Student: Which surface of the target does the binder cover?

Tutor: It lies across exposed strands and neighboring loops of an HPF/RaiA family ribosome-associated protein from Solimonas. The binder is a nanobody, and it makes contact mostly through its CDR3 loop.

Student: Here is the target: MLQPLQMTFRNLEPSPALETRIRKFAERIDRFYGAIVGCRVVVDRQNGGASPQGLYRASVDLRLPGASIASTRSRGGQHAHEDPYVAVRNAFDAITRLLESHARRQRRPASRRIAAA

And the starting nanobody: QVQLQESGGGLVAAGGSLRLSCAASGNSISGDSMGWYRQAPGKERELVASITTRGTTNYADSVKGRFTISRDNAKNTVYLAMASLKPEDTAVYYCAALRGYTVSGFLPDERWIDYWGQGTQVTVSS

Modelled complex:
């Protein structure tokens, strides 16, 4: 990536293990897609009424040449979970699918894009 | 939720000193990473200094050794002490916040800042 990975943690004390897990996910995406300009990961703990530990939401935002994508654009990317590792995995799964869809659209001829509309 | 207001700017002779303050209201900044950016006329806004929730600081090369960022969480305030000021330090200075603990600090790119202040003018005369 051209810019360093930004990790931000809200309403929780991050562990080194969680930071390491996030770094590994980001490195894997960077290896596969080569054109990532920057990546921001946010992990937010919210007090859930039904969960005394609270719920965790994670989001991944990618900057690409000429575009931006966010895990929260997908319905699955808005999941809260009691386990922060699951929330992080779900956000990276969502952004990976969006990134794959973006990469496929960049390979299609312009006439196919017009026909699809 | 957080409102940031800078103060302490003004006109100062080269070689002089100023101390900028950034007062936060609406919520505590003790859990936020804070920074100072500056923008000279016709130039892009650039990172000057940052400080994490744990007190780790970072400085642009152009200000290292002359500027010091600090925070006082009890007063909900961030400071930029500026010494040995030069005419090229002339700019509008902006306080910035990222909600939460930010591991890698502030990026040069201003795009991922959660809150901005309104800015305070610093003018250094030769």
């Amino acid at each position: 990536m051209l810019q360093p990975l930004q990790m931000t943690f809200r309403n929780l004390e991050p562990s080194p293990a969680l930071e390491t897990r996030i770094r590994k996910f980001a490195e894997r995406i960077d290896r596969f897609y080569g054109a990532i300009v920057g990546c921001r990961v946010v992990v937010d703990r919210q007090n859930g009424g039904a969960s005394p530990q609270g719920l965790y939401r994670a989001s991944v935002d990618l900057r690409l040449p000429g575009a931006s994508i966010a895990s929260t654009r997908s319905r699955g990317g808005q999941h809260a979970h009691e386990d922060p590792y699951v929330a992080v995995r779900n956000a990276f799964d969502a952004i990976t699918r969006l990134l794959e869809s973006h990469a496929r659209r960049q390979r299609r001829p312009a006439s196919r894009r017009i026909a699809a509309a | 939720q957080v409102q940031l207001q800078e103060s302490g700017g003004g006109l100062v002779a080269a070689g002089g000193s100023l101390r900028l303050s950034c007062a936060a209201s609406g919520n505590s900044i003790s859990g936020d990473s804070m920074g100072w950016y500056r923008q000279a006329p016709g130039k892009e806004r650039e990172l000057v200094a940052s400080i994490t929730t744990r007190g780790t600081t970072n400085y642009a090369d152009s200000v290292k050794g002359r500027f010091t960022i600090s925070r006082d969480n009890a007063k909900n305030t961030v400071y930029l002490a500026m010494a040995s000021l030069k005419p090229e330090d002339t700019a509008v200075y902006y306080c910035a916040a990222l909600r939460g603990y930010t591991v890698s600090g502030f990026l040069p790119d201003e795009r991922w800042i959660d809150y901005w202040g309104q800015g305070t003018q610093v003018t250094v005369s030769s």

How do they fit together?

Tutor: Numbering each chain sequentially, the binder's Tyr101 and Val103 pair backbones with the target's strand at Phe9 and Met7. Further along CDR3, Trp112 and nearby aspartates meet a patch rich in arginine. Every structure and binding outcome here comes from computed models of the complex, with nothing measured.

Student: Round one mutates CDR3 with G100I, Y101D and V103I. What happens?

Tutor: Predicted binding is greatly reduced. The binder's Gly100 sat close to the target's Thr8, Phe9 and Arg10, while Tyr101 and Val103 held the strand. The variant has no reliable placement. Added bulk or charge may disturb the pairing, but the mutations can't be judged separately.

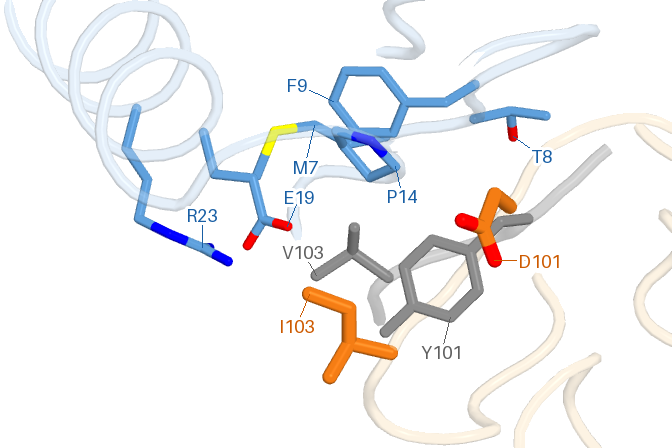
V103I and Y101D are laid onto the earlier pose near target Met7, Phe9 and Glu19, with old side chains gray, new ones orange and target residues blue. Only one of the repeated predictions is pictured each time, with dashes for its possible hydrogen bonds; the text counts only contacts that most of the models share.

Student: What about Y101F, R111Y and W112E?

Tutor: That is a poorer predicted binder, with an uncertain pose. Phenylalanine keeps the ring that met the target's Pro14, and tyrosine removes a positive charge beside its Arg63. Glutamate, however, gives up Trp112's broad contact with the target's Gly38, Cys39, Arg40 and Arg63, which is a plausible cause.

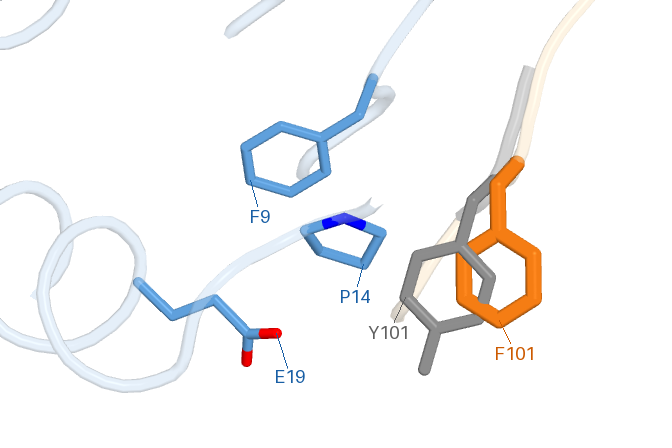
Y101F is shown with target Phe9, Pro14 and Glu19.

Student: And L98G with L107F?

Tutor: The predicted effect is negative. Both CDR3 leucines only grazed the target, Leu98 near Gln6 and Arg40, and Leu107 near Gln3, Pro4 and Gln6. No dependable pose emerges, and such light contacts don't explain the loss.

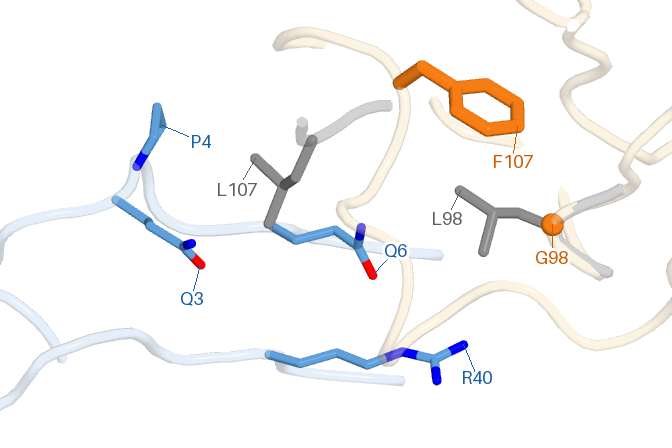
L107F and L98G are overlaid on the earlier pose beside target Gln3, Pro4, Gln6 and Arg40.

Student: How does L98N do alone?

Tutor: It is predicted to be helpful, and it enters the working design. Like leucine, asparagine just brushes the target's Gln6 and Arg40, but the binder's Trp112 now also reaches Gln6. A small polar residue may let the loop settle better, though its own contacts don't show why.

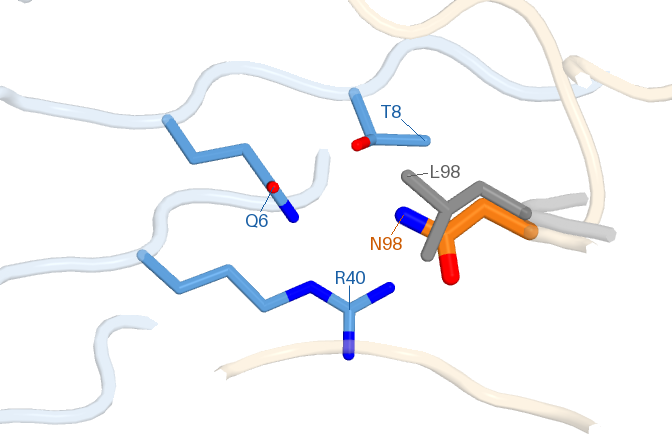
L98N appears with target Gln6, Thr8 and Arg40.

Student: Next come Y101Q and L107G.

Tutor: Predicted binding is essentially unchanged, so neither is kept. Gln101 preserves the backbone hydrogen bond to the target's Phe9 and the contact with Pro14, suggesting that a ring is optional. Gly107 loses the leucine's hold on Pro4 and Gln6. New contacts from the binder's Val103 to Pro14 and Pro108 to Gln3 may compensate.

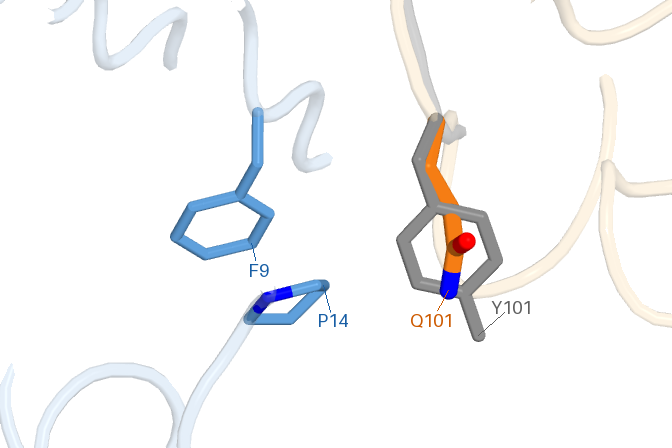
Y101Q is drawn beside target Phe9 and Pro14.

Student: What do R54D, L107Q and R111Y do?

Tutor: Predicted affinity is higher, and all three join the working design. Gln107 still touches the target's Pro4 and adds a hydrogen bond to its backbone. Tyr111 rests against the target's Arg63 without arginine's repelling charge, and the binder's Trp112 gains a backbone hydrogen bond with Arg40.

There are costs too. In CDR2, Asp54 gives up the salt bridge to the target's Glu13, and the binder's Arg99 loses one to Asp44. No single mutation can take the credit.

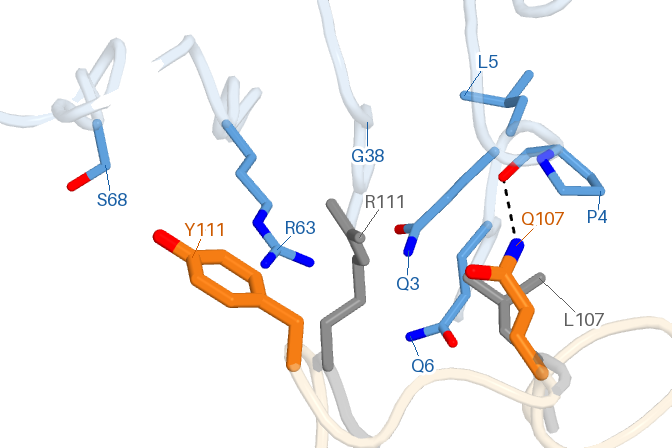
R111Y and L107Q are shown with target residues including Pro4, Gln6 and Arg63.

Student: Where do N98P, G100F and W112F lead?

Tutor: To a much poorer predicted binder, which the model can't place with confidence. Proline restricts the backbone at 98, phenylalanine may crowd Gly100's spot beside the target strand, and a smaller ring replaces the tryptophan spanning the target's Gln6, Cys39, Arg40, Asp61 and Arg63. Any of these could matter.

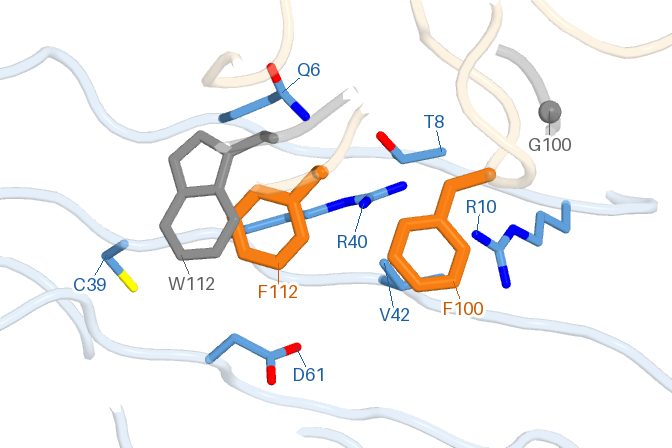
W112F and G100F are laid onto the earlier pose near target Thr8, Arg10, Arg40 and Asp61.

Student: How about R99K, Y101D and Y111H?

Tutor: The predicted effect is strongly negative, and the pose is unresolved. Previously the binder's Arg99, Tyr101 and Tyr111 lay against the target's Arg10, Pro14 and Arg63, respectively. Aspartate at 101 features in a large drop again, though still alongside other mutations.

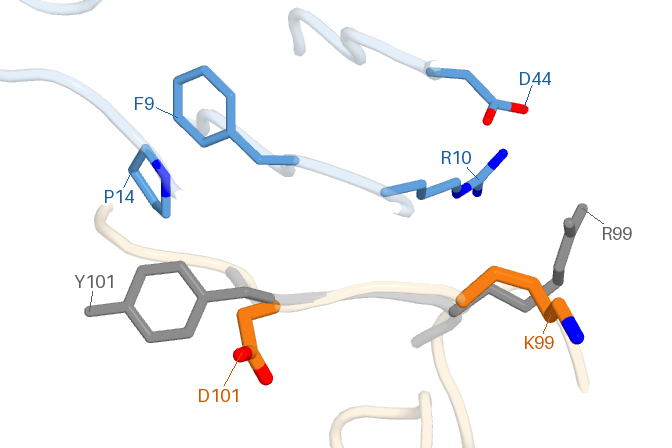
R99K and Y101D appear with target Phe9, Arg10, Pro14 and Asp44.

Student: And Y101E with Y111P?

Tutor: Predicted affinity is far lower. Glu101 keeps the tyrosine's contacts with the target's Phe9 and Pro14. Pro111 leaves Arg63 and only skims Gln6, while the binder's Trp112 loses its Gln6 contact and its hydrogen bond to Arg40. Proline may distort this stretch, although the new charge at 101 could contribute.

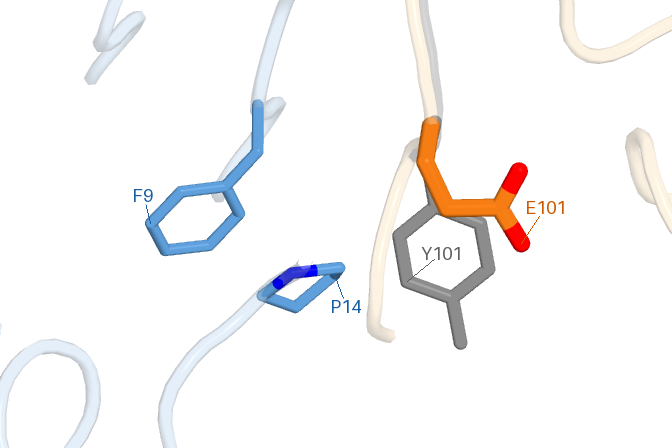
Y101E is shown next to target Phe9 and Pro14.

Student: What does V103A do by itself?

Tutor: It is predicted to be very harmful. Alanine keeps the backbone bond and contact with the target's Met7, but no longer reaches Phe9 or the helix residue Glu19. Strand pairing alone seems insufficient: valine's branched side chain probably fills the space between strand and helix.

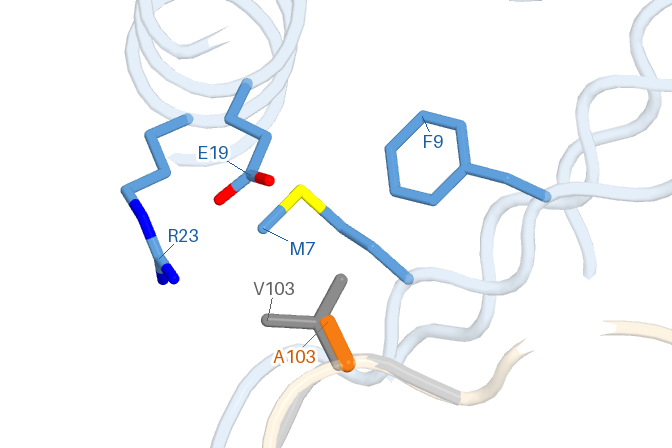
V103A is drawn among target Met7, Phe9, Glu19 and Arg23.

Student: And R99K alone?

Tutor: It is predicted to be harmless, with no clear gain, so Arg99 stays. Lysine likewise lies along the target's Arg10 and keeps the backbone hydrogen bond. That suggests the drop in round eight involved Y101D, Y111H or both.

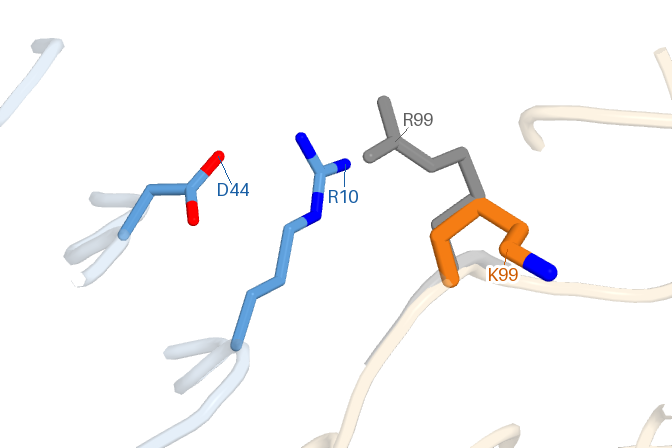
R99K is shown with target Arg10 and Asp44.

Student: What comes of R99L, Q107I and Y111D?

Tutor: Predicted binding falls sharply, and no trustworthy pose remains. Leucine replaces the long basic residue beside the target's Arg10, isoleucine can't make glutamine's side-chain hydrogen bond to Pro4, and aspartate removes the ring against Arg63. Their shares of the loss are unknown.

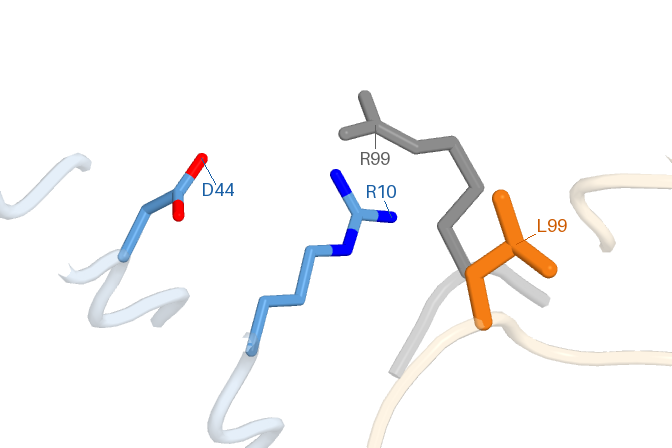
R99L appears near target Arg10 and Asp44.

Student: How does Q107D fare?

Tutor: It makes a far poorer predicted binder. Aspartate is shorter and can't donate a hydrogen bond to the target's Pro4 backbone, so it is left grazing Gln3 and Gln6. The binder's Trp112 also loses its bond with Arg40. Since glycine was tolerated here in round five, the negative charge may matter as well as the lost contact.

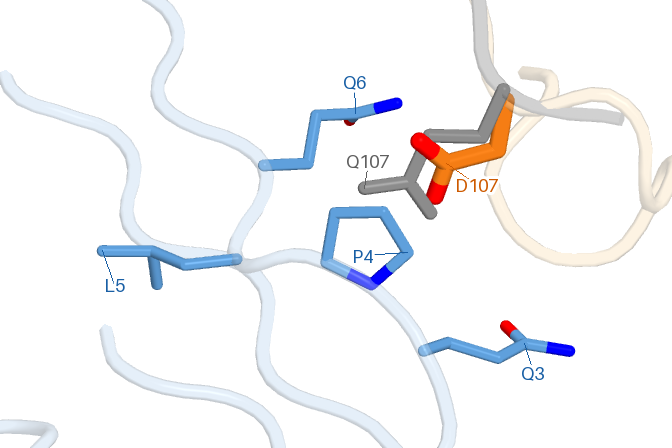
Q107D is drawn with target Gln3, Pro4, Leu5 and Gln6.

Student: What about G100I with T102N?

Tutor: The pair is predicted to be highly harmful, and its placement is uncertain. The binder's Thr102 had touched the target's Gln6 and hydrogen-bonded to Thr8. Asparagine is less suited to a strand, and isoleucine may not fit where glycine did. Every bulky replacement of Gly100 has accompanied a large drop, though none is isolated.

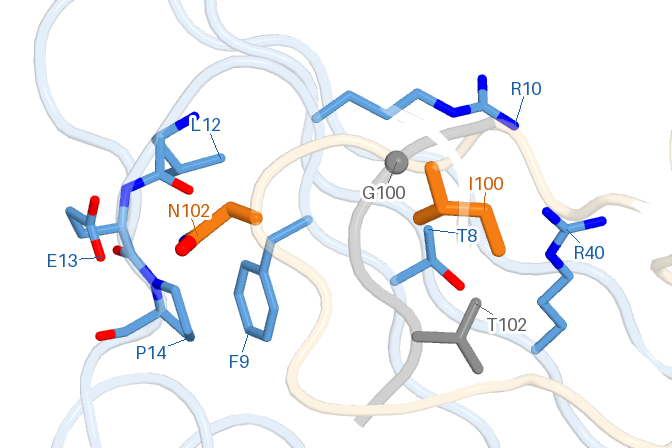
T102N and G100I are overlaid on the earlier pose beside target Thr8, Phe9 and Arg10.

Student: And D54R with T102V?

Tutor: Predicted binding is improved, and both are carried forward. Asp54 had no stable contact, whereas the restored arginine forms a salt bridge with the target's Glu13 and touches Pro14. Val102 gives up the hydrogen bond to Thr8 but keeps threonine's branched shape against Gln6. Either mutation, or both, could supply the gain.

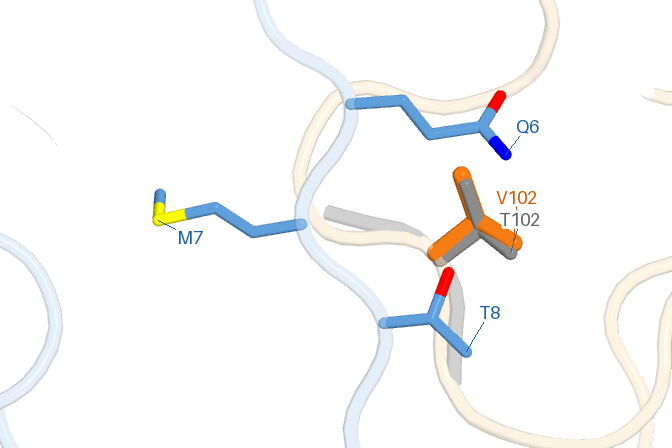
T102V is shown with target Gln6, Met7 and Thr8.

Student: Which design is best overall?

Tutor: This last one, which differs from the start by L98N, T102V, L107Q and R111Y. It is a far better predicted binder, with a confidently modeled interface: QVQLQESGGGLVAAGGSLRLSCAASGNSISGDSMGWYRQAPGKERELVASITTRGTTNYADSVKGRFTISRDNAKNTVYLAMASLKPEDTAVYYCAANRGYVVSGFQPDEYWIDYWGQGTQVTVSS

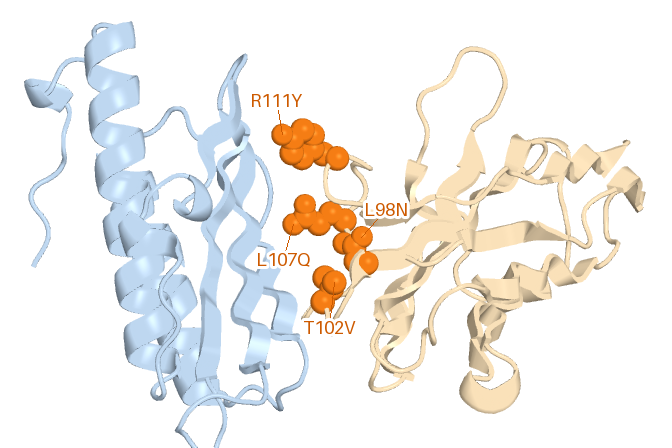
The final complex shows the target in pale blue, the binder in pale orange and side chains that differ from the start as orange spheres.

Student: So what does this target want from a binder?

Tutor: The predictions favor a CDR3 whose positions 101 and 103 pair with the target's Phe9 and Met7, with valine at 103 for packing. They favor a neutral residue at 101, a small branched one at 102, a long basic one at 99 and asparagine at 98.

Around that strand, the favored design uses Gln107 to bond with the target's Pro4 and Arg54 to pair with Glu13. The target's Arg40 and Arg63 are met by the rings of Tyr111 and Trp112 and the charges of Asp109 and Asp114.

The clearest things to avoid are alanine at 103 and aspartate at 107. Bulk at 100, acids at 101, proline at 98 or 111 and replacing Trp112 also look unfavorable, but that evidence comes only from combined mutations.